Shaping a minibinder for NADPH-dependent 7-cyano-7-deazaguanine reductase

The binder covers a surface of NADPH-dependent 7-cyano-7-deazaguanine reductase made of a helix face, neighbouring strands and loops, where charged side chains lie among aromatic and aliphatic ones. All structures and binding outcomes here are computational predictions, not experimental measurements.

Target sequence: MNKEIIEVFDNTYPDRDYTIEIINPEFTSVCPKTGLPDFGTITVNYVPDKSCIELKSLKYYFLEFRNAGIFYENITNRILDDLVEACQPRRMTVKTEWNARGGITETVTVSYSKSKE

Starting binder, a helical protein of 94 residues: SVEARARELAAKVKAGEASPEEAQTLLDLLHNSELPAKELAEILAILKHNGIEVPESLYDVLGEVIWEESGKKISFDEADAEVDRLLAEAAANQ

This is the structural model for those sequences.
Amino acid sequence: MNKEIIEVFDNTYPDRDYTIEIINPEFTSVCPKTGLPDFGTITVNYVPDKSCIELKSLKYYFLEFRNAGIFYENITNRILDDLVEACQPRRMTVKTEWNARGGITETVTVSYSKSKE
Amino acid sequence: SVEARARELAAKVKAGEASPEEAQTLLDLLHNSELPAKELAEILAILKHNGIEVPESLYDVLGEVIWEESGKKISFDEADAEVDRLLAEAAANQ
Repeated sequence: MNKEIIEVFDNTYPDRDYTIEIINPEFTSVCPKTGLPDFGTITVNYVPDKSCIELKSLKYYFLEFRNAGIFYENITNRILDDLVEACQPRRMTVKTEWNARGGITETVTVSYSKSKE
Repeated sequence: SVEARARELAAKVKAGEASPEEAQTLLDLLHNSELPAKELAEILAILKHNGIEVPESLYDVLGEVIWEESGKKISFDEADAEVDRLLAEAAANQ
């Protein structure tokens, strides 16, 4: 996945904390065991610092996973790391919700908080 | 291969011979396929011509394929515009 495609723009309200929530209900990747499509929902929830995530570039970033055979846990952690690197938020949570496989569903949640100096 | 199976199912859809399950299998496989943009657009047009609803996510996939084929050198807005052009061209050929 090419994290360099993620674009950001300036946060014009840096003096207050506010939450941005981005939901992609059409995320897809490939099951590493079966080679079949997986479909899921990604929720990104963050408090911006200096930068906000540009949504069209984020759409293309998510689309690059569509033929990647990566476990759910690794996808979720990689997305957090890539988005944190791109926009350096005050806080961020990435949650992925995956469709049932044999009656089992999985939700993965990972969080980041910027260390204060 | 994912591409070979997608081509086989697209031919069945075009012939009016695909079951609803086969049409759904085609839609799922197209999300993960590495078909060229022009061919993907043609398969999406076949699906539409045969009354099969194409999810928005597949138009997004087409945009990503177009962007990749450009060497990732066009803007995302340009890729989205090219989606519209290729789909219109493919629909005209149905």

Each mutant is made from the template, meaning the best design so far, and is compared with it. Mutations are always in the binder.

Does the Glu34→Arg, Glu64→Tyr mutant retain less affinity for the target than the starting template?

Result: No, it is predicted to hold more, and it becomes the template. In helix 4, binder Glu64 forms a salt bridge with target Arg66 but sits near the like charge of target Glu64. Tyrosine gives up the bridge, keeps the packing against target Tyr60 and Leu63, and hydrogen bonds to that glutamate. In a loop, binder Arg34 packs against target Asn67 and bonds to its backbone, where glutamate only grazed it. Either mutation could supply the gain.

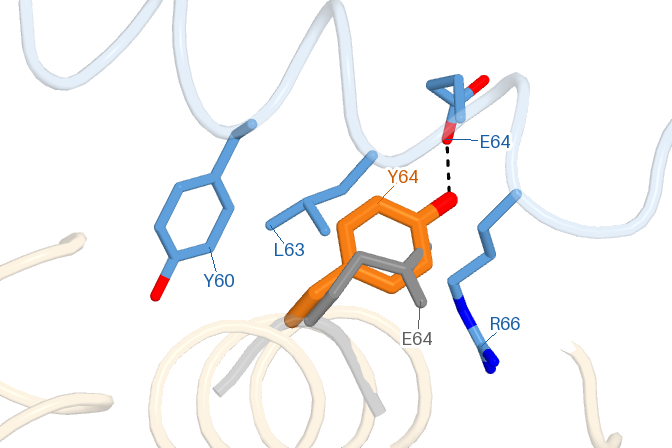
Glu64→Tyr beside target Tyr60, Leu63, Glu64 and Arg66, with the old side chain gray, the new one orange and target residues blue. These views use one predicted model apiece and draw its polar contacts as dashes; the text counts only contacts that most of the models share.

What does Ser57→Arg do to the binder's affinity?

Result: It lowers the predicted affinity. Both side chains at this helix 4 position rest against target Glu26. Arginine gains no salt bridge despite its opposite charge, and the contacts leave the loss unexplained.

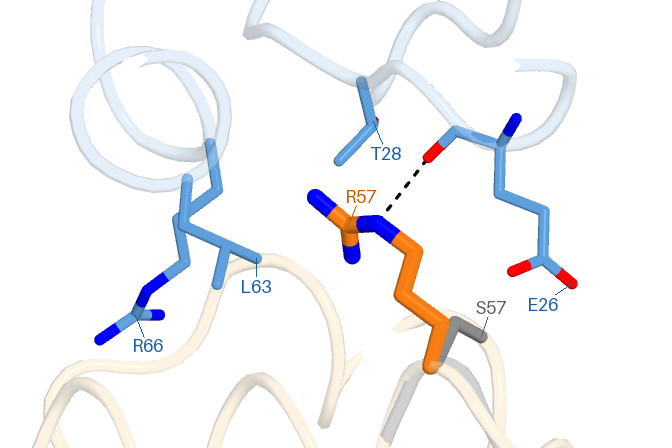
Ser57→Arg with target Glu26, Thr28, Leu63 and Arg66.

Might the Asp28→Trp, Arg34→Tyr, Tyr64→Trp, Phe76→Trp mutant be expected to bind more poorly?

Result: Yes, far poorer binding is expected. In the template, these positions meet target Phe39, Asn67 and the helix face around Tyr60. The mutant cannot be placed reliably, so its contacts are unknown. The larger rings may crowd the interface, but none can be singled out.

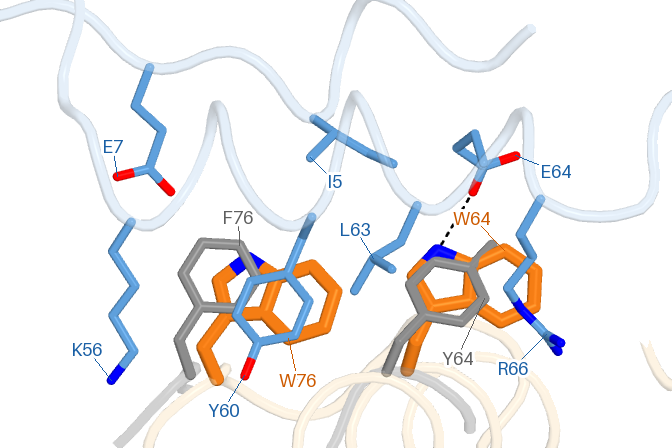
Tyr64→Trp and Phe76→Trp with target Ile5, Lys56, Tyr60, Leu63 and Glu64.

Does the Asp60→Lys mutant retain less affinity than the template?

Result: Yes, it is predicted to retain much less. Binder Asp60, in helix 4, forms a salt bridge with target Lys59, although it also lies near target Glu26. Lysine yields no dependable bound structure. Reversing the charge probably turns the attraction to target Lys59 into repulsion.

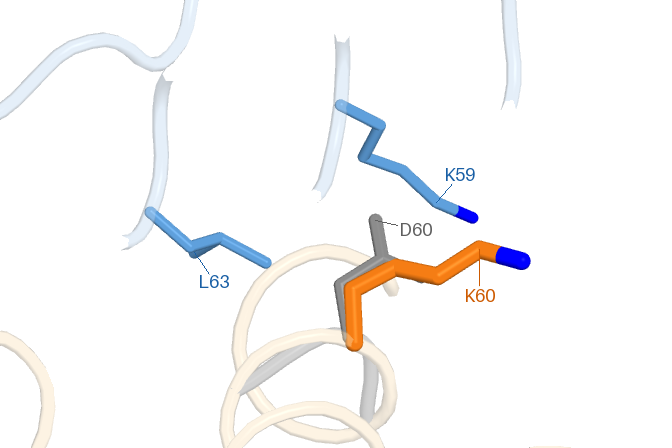
Asp60→Lys, overlaid on the template's pose, with target Lys59 and Leu63.

What do Asp28→Glu, Leu30→Phe, Ser57→Ala and Val61→Leu together do to affinity?

Result: They lower the computed affinity. In helix 2, Glu28 only brushes target Phe39, against which aspartate packed, and binder Asn32 loses its contact with target Val30. The other replacements make much the same contacts as before, so looser packing along the target's strands is a plausible cause.

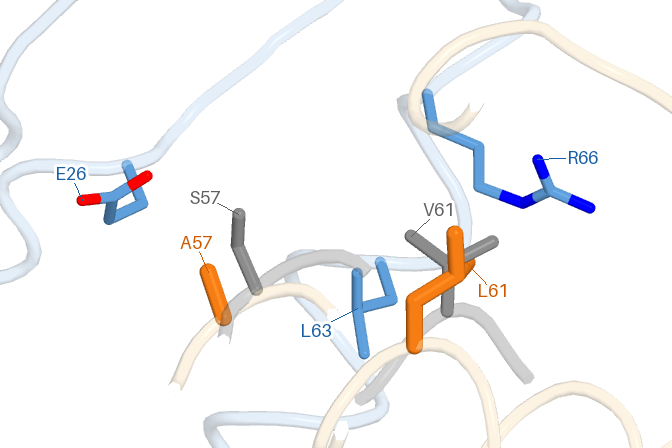
Val61→Leu and Ser57→Ala with target Glu26, Leu63 and Arg66.

Might the Tyr64→His, Phe76→Trp mutant bind the target more poorly?

Result: Yes, poorer binding is expected. Histidine preserves tyrosine's contacts, including the hydrogen bond to target Glu64. In helix 5, tryptophan keeps target Lys56 and Tyr60 as partners but exchanges target Ser57 for Ile5. The cost may arise nearby: binder Trp67 leaves target Tyr60, and binder Lys72 loses its bridge to target Glu64, which now lies near binder Glu68.

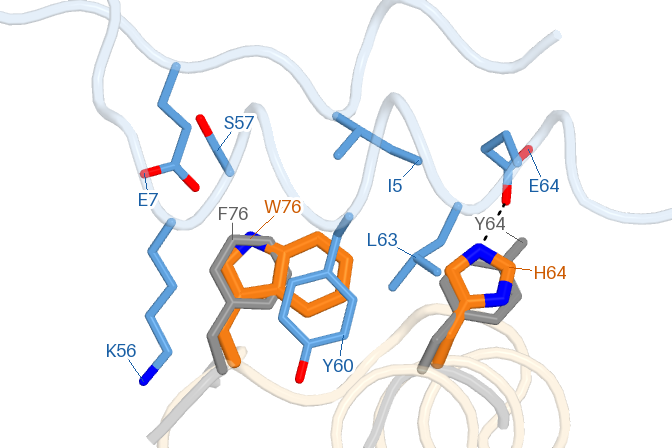
Phe76→Trp and Tyr64→His with target Ile5, Lys56, Ser57, Tyr60 and Glu64.

Does the Arg34→Pro, Val61→Ala, Tyr64→Glu, Lys72→Asp mutant retain less affinity?

Result: Yes, far less, by prediction. Proline loses hold of target Asn67, and alanine scarcely reaches target Arg66. Glutamate restores the bridge to that arginine, but target Glu64 loses both its hydrogen bond and its salt bridge and faces binder Glu64 and Glu68. This gathering of negative charge probably contributes.

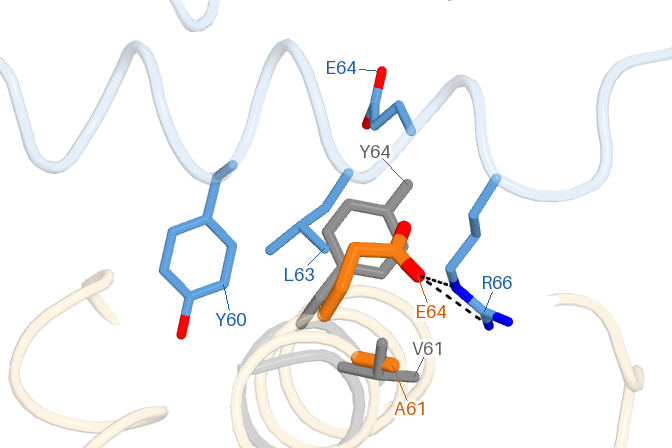
Tyr64→Glu and Val61→Ala with target Tyr60, Leu63, Glu64 and Arg66.

What does pairing Asp60→Asn with Phe76→Ile do to affinity?

Result: It sharply lowers the predicted affinity, and no trustworthy bound arrangement emerges. Neutral asparagine cannot form aspartate's salt bridge with target Lys59, while isoleucine lacks the ring that lies against target Lys56, Ser57 and Tyr60. Either loss, or both, could be responsible.

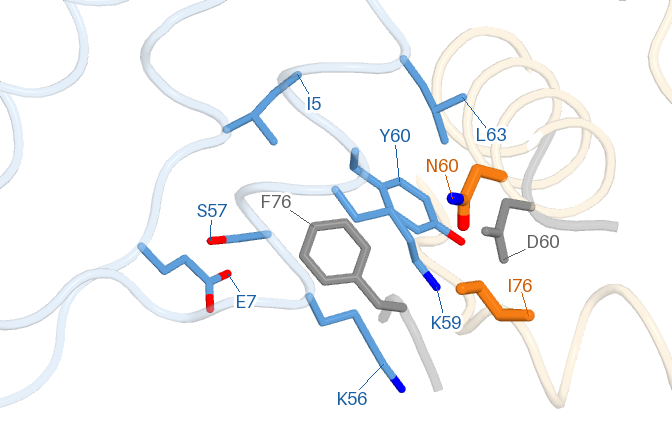
Phe76→Ile and Asp60→Asn, overlaid on the template's pose, with target Lys56, Ser57, Lys59 and Tyr60.

Might the Asn32→Val mutant be expected to bind more poorly?

Result: No, it is predicted to bind better, and it becomes the template. Asparagine, in helix 2, hydrogen bonds to target Thr28 and the backbones of Ser29 and Arg66. Valine gives up these bonds but still packs against target Val30 and Pro37. Binder His31 also gains contact with target Thr28, and binder Asp80 bonds to target Tyr60. A compact branched side chain may suit this nonpolar patch, since an amide's hydrogen bonds must repay the cost of shedding water.

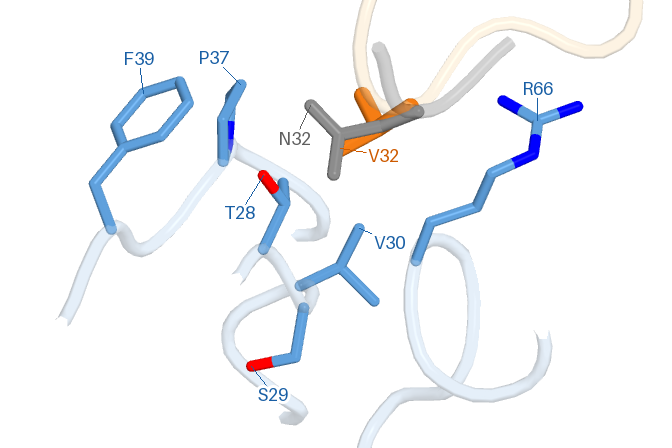
Asn32→Val with target Thr28, Ser29, Val30, Pro37 and Arg66.

Does the His31→Trp, Arg34→His mutant retain less affinity than this template?

Result: Yes, it is predicted to retain less. Tryptophan, in helix 2, keeps histidine's contacts with target Thr28, Phe39 and Arg66 and extends to Pro37 and Leu63. Binder His34 adds a hydrogen bond to target Asn67, while binder Leu29 loses its packing against target Pro37. The contacts do not readily explain the decline; a more extensive interface need not be a better one.

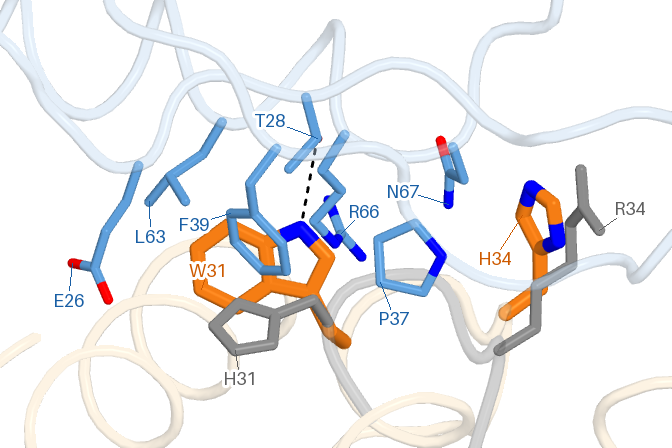
His31→Trp and Arg34→His with target Thr28, Pro37, Phe39, Arg66 and Asn67.

What do Ala18→Ser, Glu56→Arg, Glu68→Lys and Lys72→Gln do to affinity?

Result: They raise the predicted affinity, and all four enter the template. In helix 4, Glu68 has no steady partner, whereas lysine bridges to target Glu64. It takes over from binder Lys72, whose replacement just skims target Asn2. Binder Ser18 and Arg56 make no lasting contact, but binder Leu30 and Val32 gain backbone hydrogen bonds to target Arg66 and Asn67, respectively. The relocated bridge may help, though its share is not isolated.

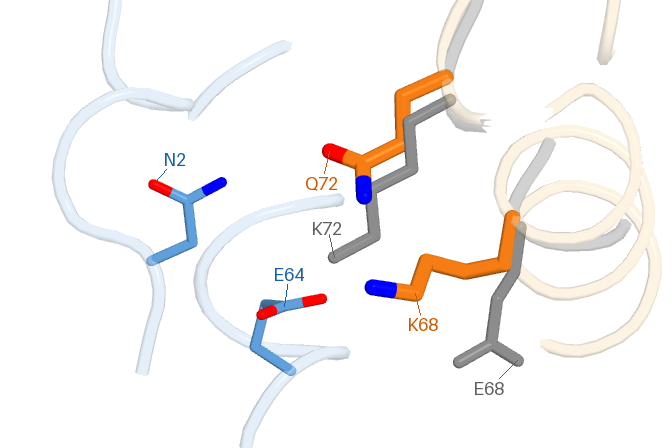
Lys72→Gln and Glu68→Lys with target Asn2 and Glu64.

Might the Leu29→Ile, Val32→Leu, Phe76→Met, Asp77→Leu mutant bind more poorly?

Result: Yes, much poorer binding is expected. Leucine at 77, in helix 5, removes a salt bridge to target Lys56. Binder Ile29 loses a faint contact with target Pro37, and binder Leu30 loses its backbone bond to target Arg66. Positions 32 and 76 keep their partners. The missing bridge is a likely contributor, though shape may matter too.

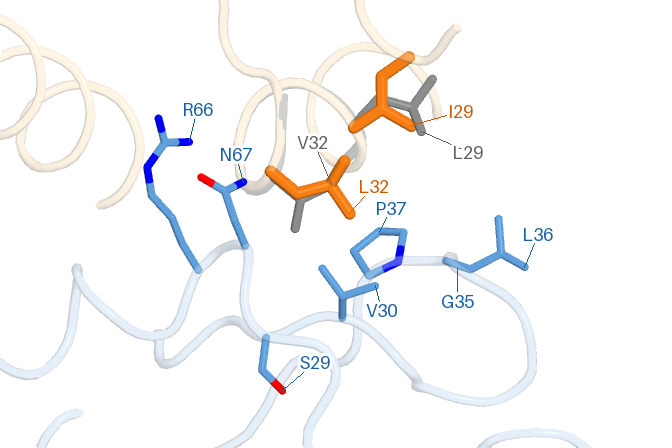
Val32→Leu and Leu29→Ile with target Val30, Pro37, Arg66 and Asn67.

Does the Val32→Thr, Asp80→Glu mutant retain less affinity?

Result: No, its predicted affinity is about the same, and the template stays. Threonine, shaped much like valine, keeps the contacts with target Val30, Pro37 and Asn67. In helix 5, glutamate retains the bridge to target Lys56 and trades a hydrogen bond to target Tyr60 for a bridge to Lys59. Conserving shape and charge appears to be tolerated here.

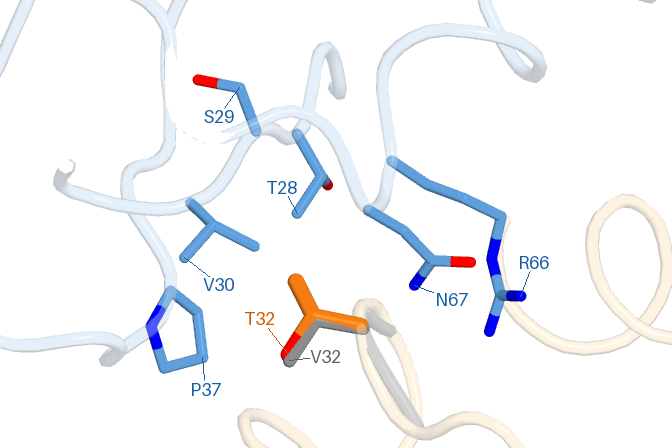
Val32→Thr with target Val30, Pro37 and Asn67.

What do Ser33→Ala, Tyr64→Phe, Lys68→Ala and Asp77→Glu do to affinity?

Result: They lower the modelled affinity. Binder Ala33 keeps the loop's backbone bond to target Arg66, and Phe64 still packs against the target helix. However, target Glu64 loses both the tyrosine hydroxyl and the lysine charge, and binder Glu77 fails to keep the bridge to target Lys56. These polar losses probably account for the decline.

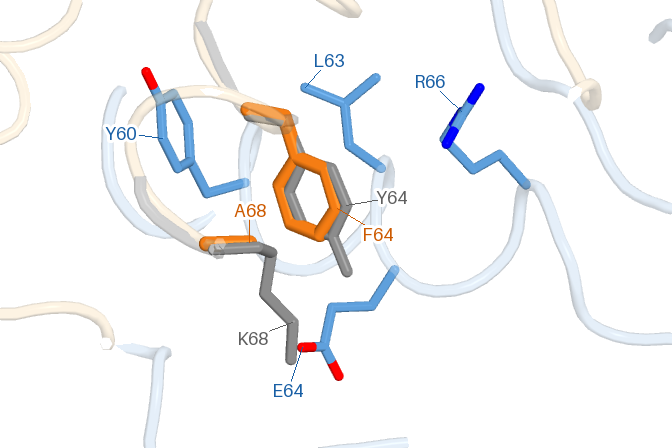
Tyr64→Phe and Lys68→Ala with target Tyr60, Leu63, Glu64 and Arg66.

Might the Ser57→Tyr mutant be expected to bind more poorly?

Result: Yes, weaker binding is predicted. Tyrosine keeps serine's contact with target Glu26, adds a backbone hydrogen bond to it and reaches target Leu63. These contacts do not explain the loss, but since arginine also fares worse, this position may disfavor bulk.

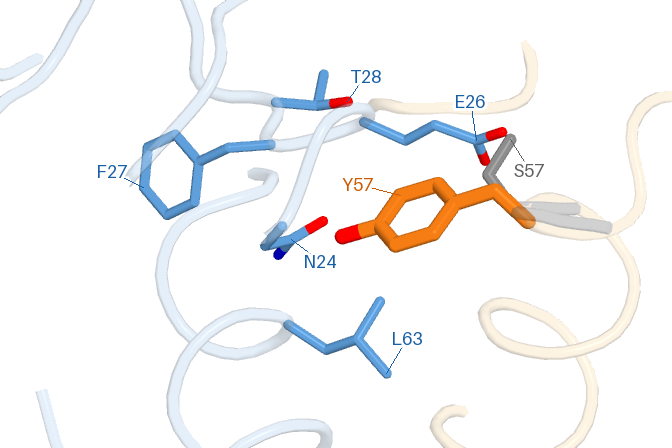
Ser57→Tyr with target Asn24, Glu26, Phe27, Thr28 and Leu63.

Does the Tyr64→Phe, Lys68→Glu mutant retain less affinity than the template?

Result: Yes, it is computed to retain less. Phenylalanine packs against target Tyr60, Leu63 and Glu64 without tyrosine's hydrogen bond, and glutamate abolishes lysine's bridge to target Glu64. Binder Leu30 and Val32 also lose their backbone bonds to the target. This again suggests that target Glu64 needs polar partners, without separating the two mutations.

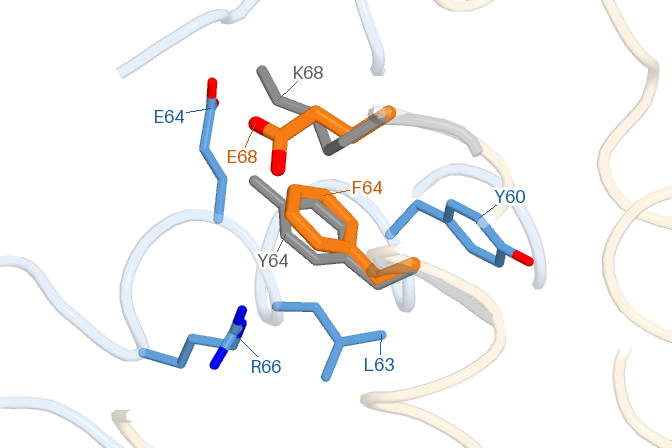
Tyr64→Phe and Lys68→Glu with target Tyr60, Leu63, Glu64 and Arg66.

The best design carries Ala18→Ser, Asn32→Val, Glu34→Arg, Glu56→Arg, Glu64→Tyr, Glu68→Lys and Lys72→Gln. It is predicted to bind far better than the starting binder, with a confidently modelled interface.

Final sequence: SVEARARELAAKVKAGESSPEEAQTLLDLLHVSRLPAKELAEILAILKHNGIEVPRSLYDVLGYVIWKESGQKISFDEADAEVDRLLAEAAANQ

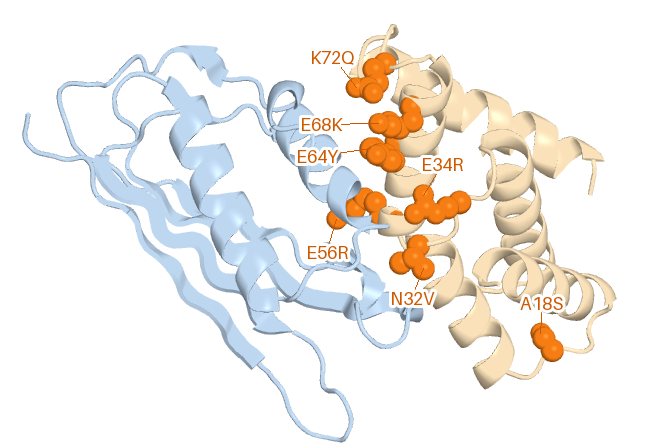
The whole final complex, with the target pale blue, the binder pale orange and side chains that differ from the start as orange spheres.

Along the target's helix, the predictions favor complementary charges around aromatic packing. Binder Asp60, Asp77 and an acid at 80 serve target Lys59 and Lys56, while binder Tyr64 and Lys68 offer target Glu64 a hydroxyl and a positive charge. Binder Trp67 and Phe76 cover target Tyr60. Along the strands, the predictions favor a compact branched residue at binder position 32, valine or perhaps threonine, with binder Asp28 and His31 against target Phe39 and binder Arg34 beside the target's Asn67 loop.

They disfavor a positive charge at binder position 60, bulky residues at 57, acids facing target Glu64 and several enlarged aromatic side chains at once. The first two cautions rest on single mutations; the others come from combinations and are less certain.